# Editing a nanobody against a Pasteurellaceae DNA polymerase

The starting design is a 121-residue nanobody set against a DNA-directed DNA polymerase from Pasteurellaceae, possibly a single domain of it. All structures are computer models, and effects on binding are predicted from them, not measured.

Target sequence: MQLLDLLHPDHKLNYNRVIEVVEQSSIFTPFQWIDALLAGKVNRAKRILSGLQAEDIQPVILLRTLQRELLTILELTKPQQQVCIINALPIQQIKSEFDRLKIWQNRRPLFLTAVQRLTYQKLYEIIQELANIERLAKQEFSNNVWEKLADLSVKICS

Starting nanobody: QVQLVESGGGLVQAGGSLRLSCAASGFTYEVWRMEWYRQAPGKEREGVALIYSSGHGTRYADSVKGRFTISRDNAKNTVYLQMNSLKPEDTAVYYCNVIVIPPSGDLDEYWGQGTQVTVSA

The predicted pose of the binder on its target:
Amino acid sequence: MQLLDLLHPDHKLNYNRVIEVVEQSSIFTPFQWIDALLAGKVNRAKRILSGLQAEDIQPVILLRTLQRELLTILELTKPQQQVCIINALPIQQIKSEFDRLKIWQNRRPLFLTAVQRLTYQKLYEIIQELANIERLAKQEFSNNVWEKLADLSVKICS
Amino acid sequence: QVQLVESGGGLVQAGGSLRLSCAASGFTYEVWRMEWYRQAPGKEREGVALIYSSGHGTRYADSVKGRFTISRDNAKNTVYLQMNSLKPEDTAVYYCNVIVIPPSGDLDEYWGQGTQVTVSA
Repeated sequence: MQLLDLLHPDHKLNYNRVIEVVEQSSIFTPFQWIDALLAGKVNRAKRILSGLQAEDIQPVILLRTLQRELLTILELTKPQQQVCIINALPIQQIKSEFDRLKIWQNRRPLFLTAVQRLTYQKLYEIIQELANIERLAKQEFSNNVWEKLADLSVKICS
Repeated sequence: QVQLVESGGGLVQAGGSLRLSCAASGFTYEVWRMEWYRQAPGKEREGVALIYSSGHGTRYADSVKGRFTISRDNAKNTVYLQMNSLKPEDTAVYYCNVIVIPPSGDLDEYWGQGTQVTVSA
């Protein structure tokens, strides 16, 4: 569908079609990558990552953004020694943690989906791998950083 | 009109086994986590085991690890607790708890009425 075809006299319908076309060919953001990871959508996460690479986004932006999100999830999976008999946060504590961590209401289902896959131990391993990728990126030209981010995306989505 | 129906409780001798079931129905939203709790006379209710709906994890209280197994049948929307090597200390009312995710992300929970498990010496 050509953009010129969207300029039909019925302007409201043509405007919606232009928005739809732009979104399908849109420039991706680091947060779209994170949301795909939280949802466990590995193919979308890898497609977004490839788009970010093609736009020459600095890998350090992705590393910092992912680190912040992983630390947030870590707080949701962290054992509570006194109240967590079965090594999982009680429902009341999860609700209070969402408020304390300032997790927006519309993102809370993504976090709840992610914690089903991302145990505290798995997150610890992922954070260690992220730290290694960051060290590699700082010490030399990042020939492998994008491949390692793709591999990590698969691990987070699994 | 969410309903949780527990079954499978009863009297058993120490060392025996029981299998508890909790059939869940009437949910509009996706089940997130299913749990078993127990409460002995004169004691606080305590968590025994949980399972996430995706099947990615189970958790157990230390007192039951290796003896109890939580599982679910997604087709029947039913959670089970297989209890082996039962001890008198396992005597309690066992409660099923189901947590769902509405689109709002506000978790809702529902409780069953409980089923009695009595383990005699």

Numbering is sequential along each chain. Residues belong to the nanobody unless marked as the target's.

In CDR1, W32 lies against target I94, L112, V115 and Q116. CDR2 meets target I86 and Q116, while CDR3 reaches target I91, Q92, I94, K95, Q105 and L112. Each candidate is made from the running best and compared with it.

## Candidate 1

What does I101F/D106Y do? In CDR3, I101 rests on target L112 and D106 hydrogen-bonds to target Q105.

Prediction: It comes out behind, with no reliable pose. Two aromatic rings may be too bulky here.

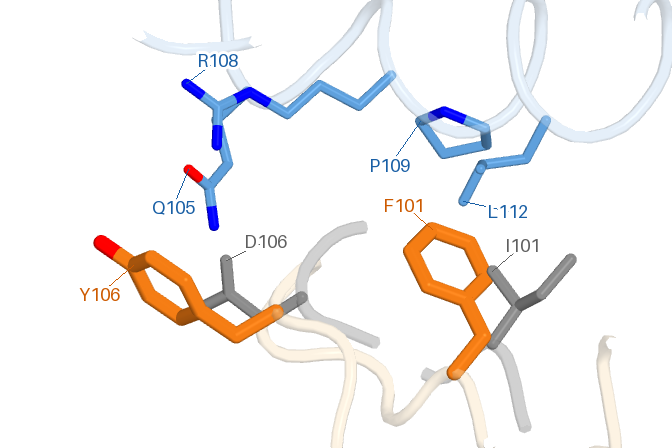
I101F/D106Y near target Q105 and L112, with old side chains gray, new ones orange and target residues blue. Only one of the repeated predictions is pictured each time, with dashes for its possible hydrogen bonds; a bond that most other predictions lack is treated as absent in the text.

## Candidate 2

How does V48L/A49G/L107R fare? Framework V48 and A49 graze target I86. CDR3's L107 nestles against target I91, I94 and L112, and its backbone hydrogen-bonds to target K95.

Prediction: Binding is far less likely, by the model, and no dependable pose emerges. Arginine's charge probably suits this hydrophobic patch poorly.

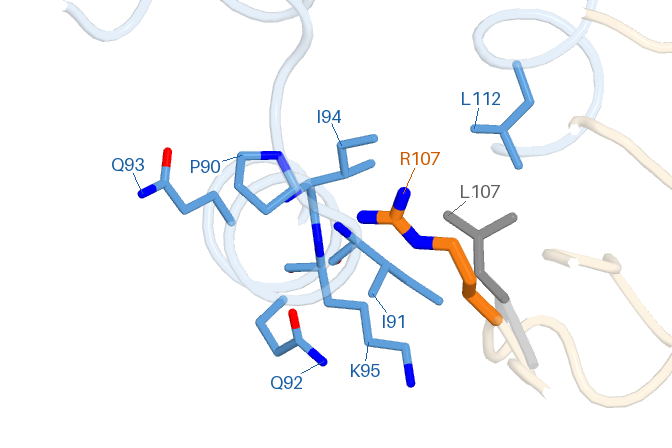
L107R overlaid on the earlier pose, near target I91, I94 and L112.

## Candidate 3

What follows from S54N/G105N? CDR2's S54 touches target Q116 and hydrogen-bonds to it through both backbone and side chain. CDR3's G105 only brushes target F98, R108, P109 and L112.

Prediction: This candidate is predicted to bind more tightly and becomes the running best. N105 hydrogen-bonds to the backbone of target Q105 and rests against that residue and target P109. N54 stays on target Q116 but keeps only the backbone bond. N105's added contacts plausibly explain the gain, though neither edit is tried alone.

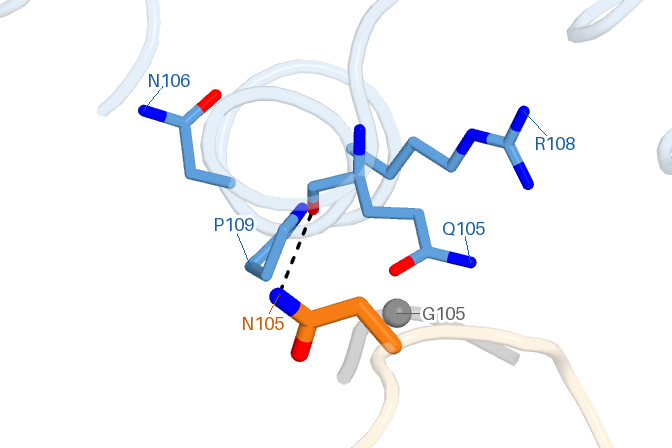
G105N beside target Q105 and P109.

## Candidate 4

Where does L50I/E109S lead? CDR2's L50 leans on target I86, and CDR3's E109 on target I91.

Prediction: It falls far behind. I50 meets target N87 instead, and S109 scarcely reaches target I91. Both hydrophobic target residues lose some cover, which may be the cost.

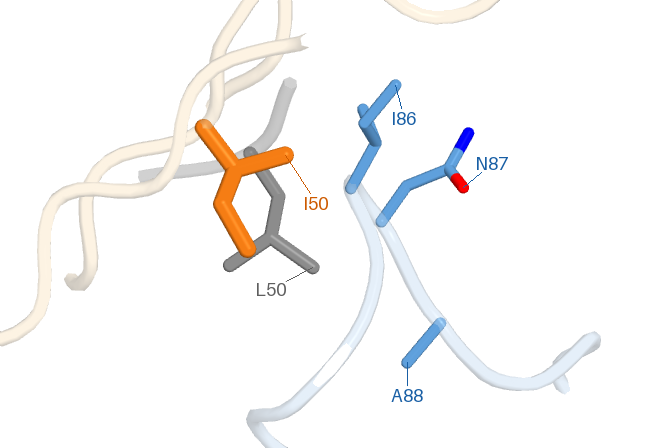
L50I near target I86, N87 and A88.

## Candidate 5

What about Y52I/L107Q? CDR2's Y52 lies against target Q116, and L107 contacts target I91, I94, K95 and L112.

Prediction: Much weaker binding is expected, and the pose is uncertain. Glutamine brings a polar amide to a greasy patch, and isoleucine lacks tyrosine's broad ring; either could matter.

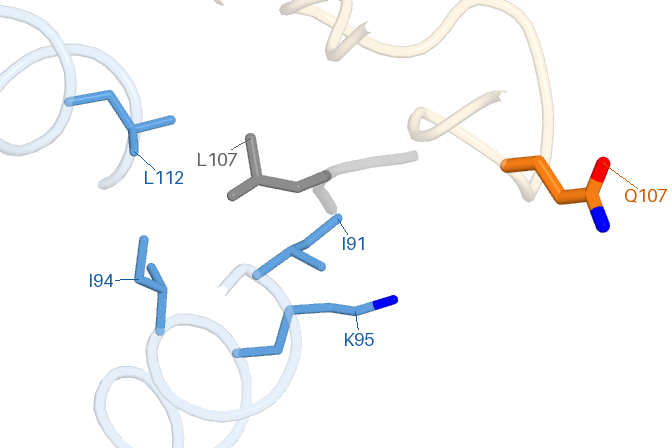
L107Q overlaid on the earlier pose, near target I91, I94, K95 and L112.

## Candidate 6

How does the model respond to G47A/Y52R? Framework G47 skims target I86, while Y52 sits on target Q116.

Prediction: The candidate is much less likely to bind. The pose shifts, with R52 against target N87 and A47 making no lasting contact. W32, I101 and D106 gain contacts, but L50 leaves target I86 and N54 leaves target Q116. The tyrosine ring may help seat CDR2.

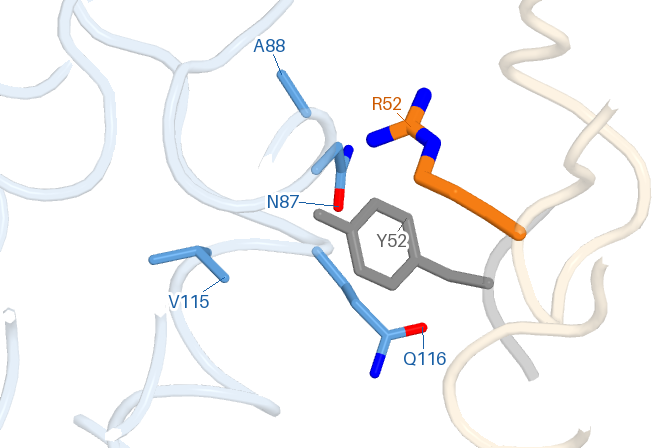
Y52R near target N87 and Q116.

## Candidate 7

What happens with V48I/Y52M/L107M? V48 grazes target I86, Y52 touches target Q116, and L107 covers the patch around target I94.

Prediction: It comes out far behind, without a trustworthy pose. All the new side chains are hydrophobic, which suggests that shape also matters at 52, 107 or both.

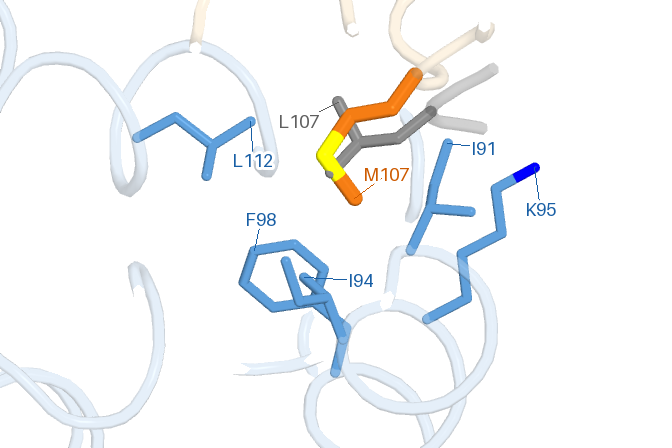
L107M among target I91, I94, F98 and L112.

## Candidate 8

What is the effect of S53L/N105W? CDR2's S53 hydrogen-bonds to target Q116, and N105 to the backbone of target Q105.

Prediction: Binding is predicted to be much weaker, and the model cannot place the nanobody with confidence. Larger, greasier side chains probably fit these polar contacts badly.

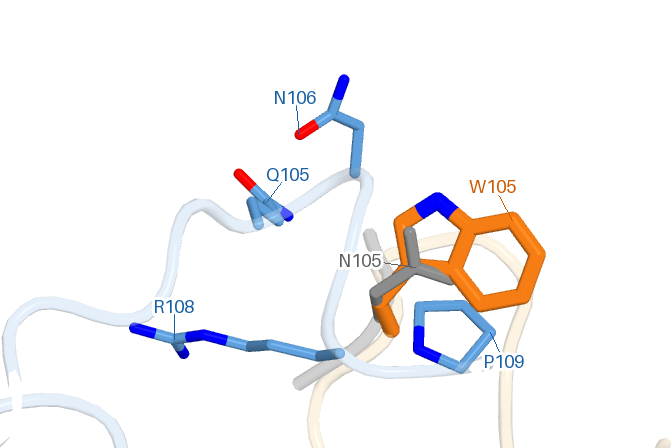
N105W near target Q105 and P109.

## Candidate 9

How does S104D/N105G compare? In CDR3, S104 now just brushes target Q105, while N105 bonds to that residue's backbone and touches target P109.

Prediction: It is less likely to bind, by the model. D104 and G105 make only glancing contacts. In a shifted pose, R33, Y52 and I101 gain contacts while W32, L50 and N54 lose some. This fits a useful role for N105, though S104D may contribute.

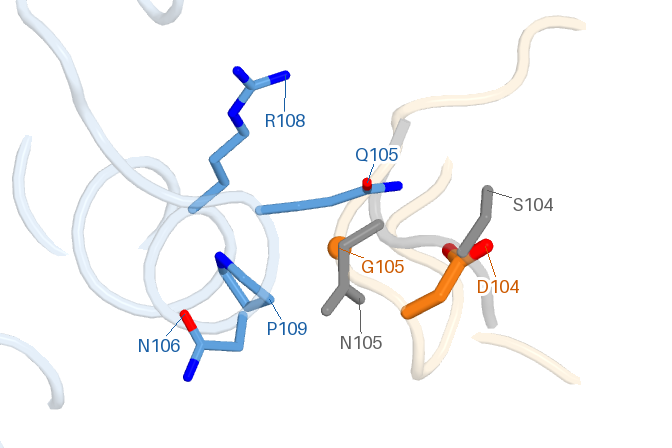
S104D/N105G near target Q105, N106, R108 and P109.

## Candidate 10

What comes of D106F/L107N? In the running best, D106 hydrogen-bonds to target Q105 and forms a salt bridge with target R108. L107 sits against target I91, I94, K95 and L112.

Prediction: The candidate lands far behind, with no convincing pose. The pair probably mismatches both surfaces, offering a ring to polar partners and an amide to hydrophobic ones.

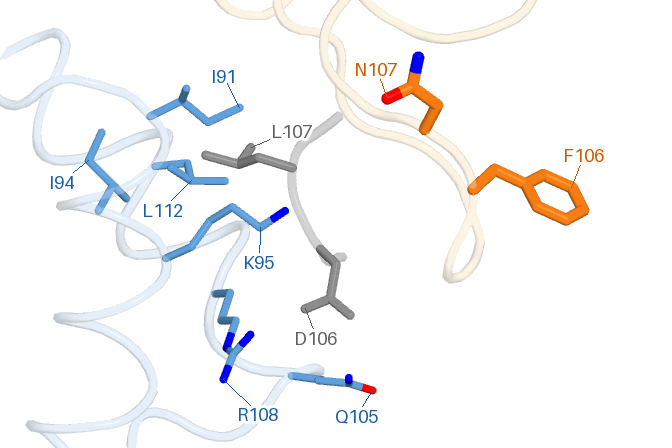
D106F/L107N overlaid on the earlier pose, near target I94, Q105, R108 and L112.

## Candidate 11

Where does L50F/S53P/N105L leave the design? L50 touches target I86, S53 bonds to target Q116, and N105 bonds to the backbone of target Q105.

Prediction: It is far less likely to bind, and its placement is unresolved. Losing two hydrogen-bonding side chains may be responsible, and proline could also distort CDR2.

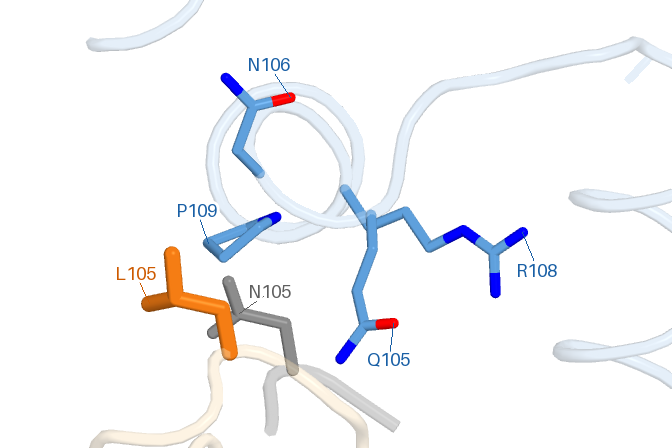
N105L near target Q105 and P109.

## Candidate 12

What does G47M/I99V/P102L change? G47 skims target I86. In CDR3, I99 rests on target I91, and P102 has no consistent contact.

Prediction: It comes out ahead and is carried forward as the running best. V99 still touches target I91, while M47 and L102 have no regular target partner. The pose shifts: W32 and R33 engage target N87, and W32 adds a backbone hydrogen bond to target Q116. W32 leaves target V115, L50 leaves target I86, and N54 loses its backbone bond. The edited residues' own contacts do not explain the gain, which may come from this reseating.

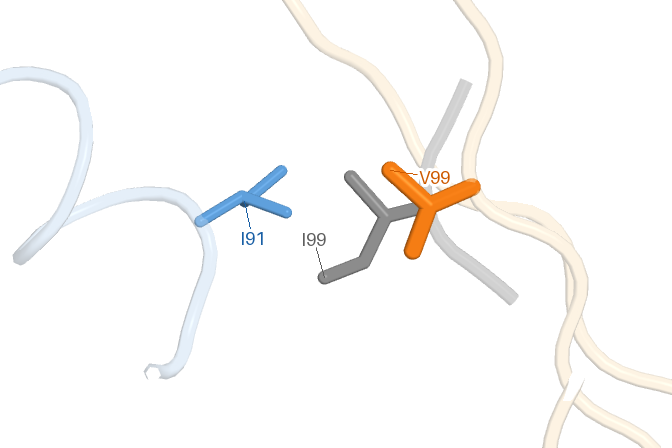
I99V beside target I91.

## Candidate 13

How does I101L/D108M/E109I turn out? In CDR3, I101 lies on target P109 and L112, D108 grazes target I91, and E109 presses against it.

Prediction: The model expects much weaker binding and finds no reliable pose. Extra hydrophobicity near target I91 seems insufficient, but the cause is unclear.

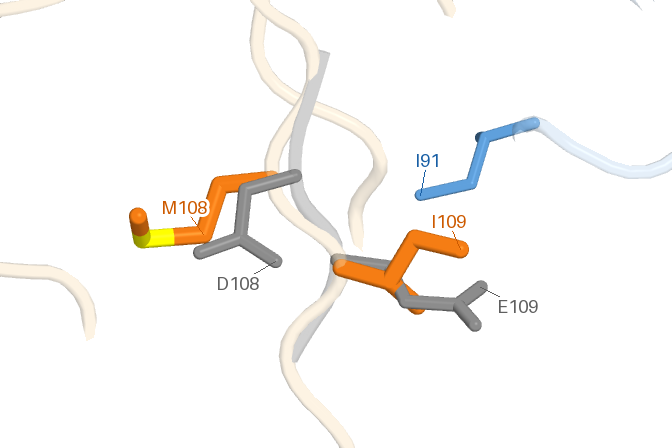
D108M/E109I overlaid on the earlier pose, near target I91.

## Candidate 14

What results from N105K/D106T/E109I? N105 and D106 both hydrogen-bond to target Q105, and E109 touches target I91.

Prediction: It finishes far behind, in a different pose. K105 brushes the target around Q58 to T65, T106 touches target R64 and T65 and bonds to target R68, and I109 meets target F31. A more positive CDR3 may suit the original site poorly, given target K95 and R108.

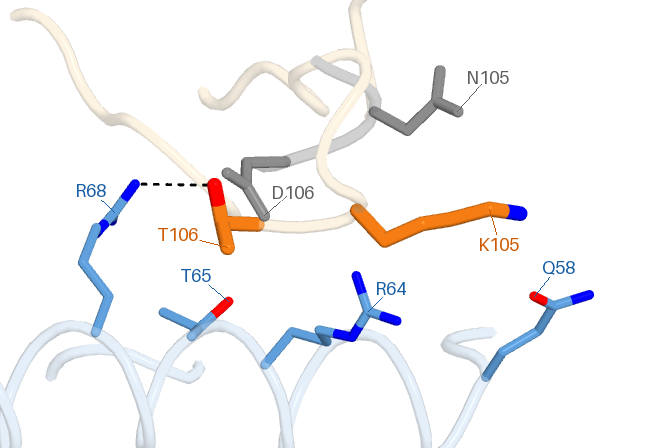
N105K/D106T near target Q58, R64, T65 and R68, with the old nanobody overlaid on the new pose.

## Candidate 15

And S53E/N105V? S53 bonds to target Q116, while N105 bonds to the backbone of target Q105 and touches target P109.

Prediction: Binding is much less likely, by the model. V105 keeps only target P109, and E53 has no stable contact. As the pose shifts, M47 and R59 reach target I86, and W32 trades target N87 and Q116 for target V115. The lost hydrogen bonds are a likely cause.

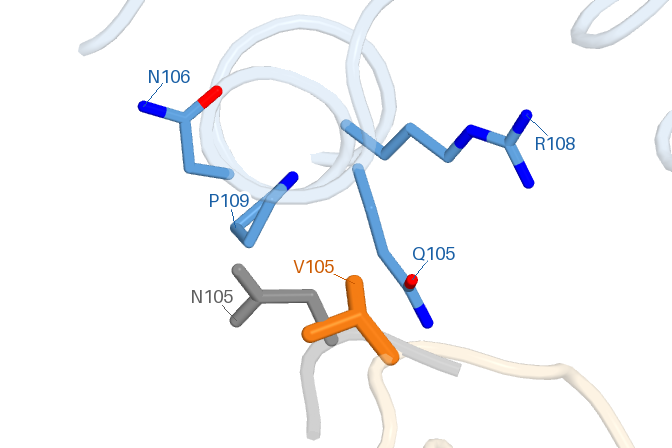
N105V near target Q105 and P109.

## Candidate 16

What does S53T/D106R/L107Y bring? S53 bonds to target Q116, D106 bonds to target Q105, and L107 lies against target I91, I94 and L112.

Prediction: It is predicted to bind far more weakly, with no credible pose. Arginine reverses the charge near target R108, and tyrosine may overfill leucine's space.

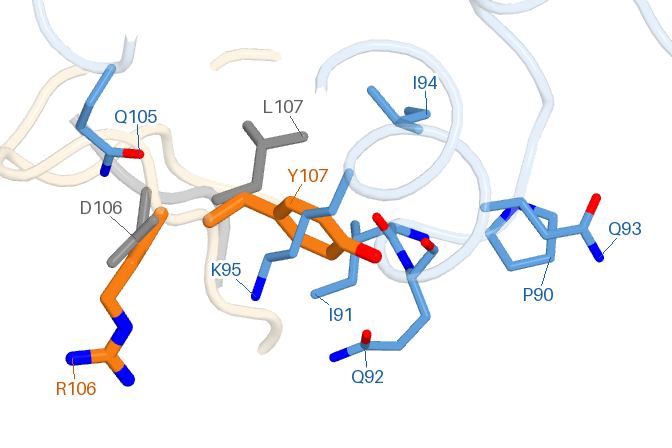
D106R/L107Y overlaid on the earlier pose, near target I91, I94, K95 and Q105.

## What this target wants

The overall best is candidate 12, carrying G47M/S54N/I99V/P102L/G105N. It comes out far ahead of the start in the prediction, with moderate confidence in its interface.

Final nanobody: QVQLVESGGGLVQAGGSLRLSCAASGFTYEVWRMEWYRQAPGKEREMVALIYSNGHGTRYADSVKGRFTISRDNAKNTVYLQMNSLKPEDTAVYYCNVVVILPSNDLDEYWGQGTQVTVSA

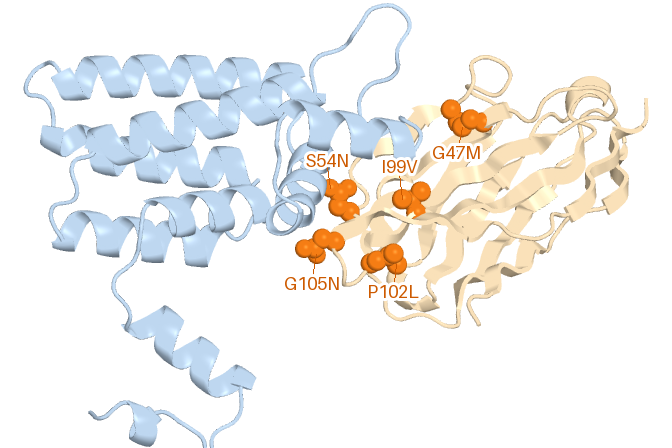
The final complex, with the target pale blue, the nanobody pale orange and side chains that differ from the start as orange spheres.

The predictions favor hydrophobic cover for target I91, I94, P109 and L112, supplied by W32, V99, I101 and L107, with E109 also leaning on target I91. Every candidate replacing L107 falls far behind, even with methionine.

Around that core, they favor compact polar side chains: S53 for target Q116, and N105 and D106 for target Q105. Y52's ring and hydroxyl suit target N87 and Q116. R33 bonds to the target backbone at N87 and L89, while L50 and R59 rest on target A88.

Because edits always come in groups, advice on single positions is inference. The predictions favor keeping L50, Y52, I101, L107 and E109, and avoiding bulky, greasy or positive replacements at 53, 105 and 106.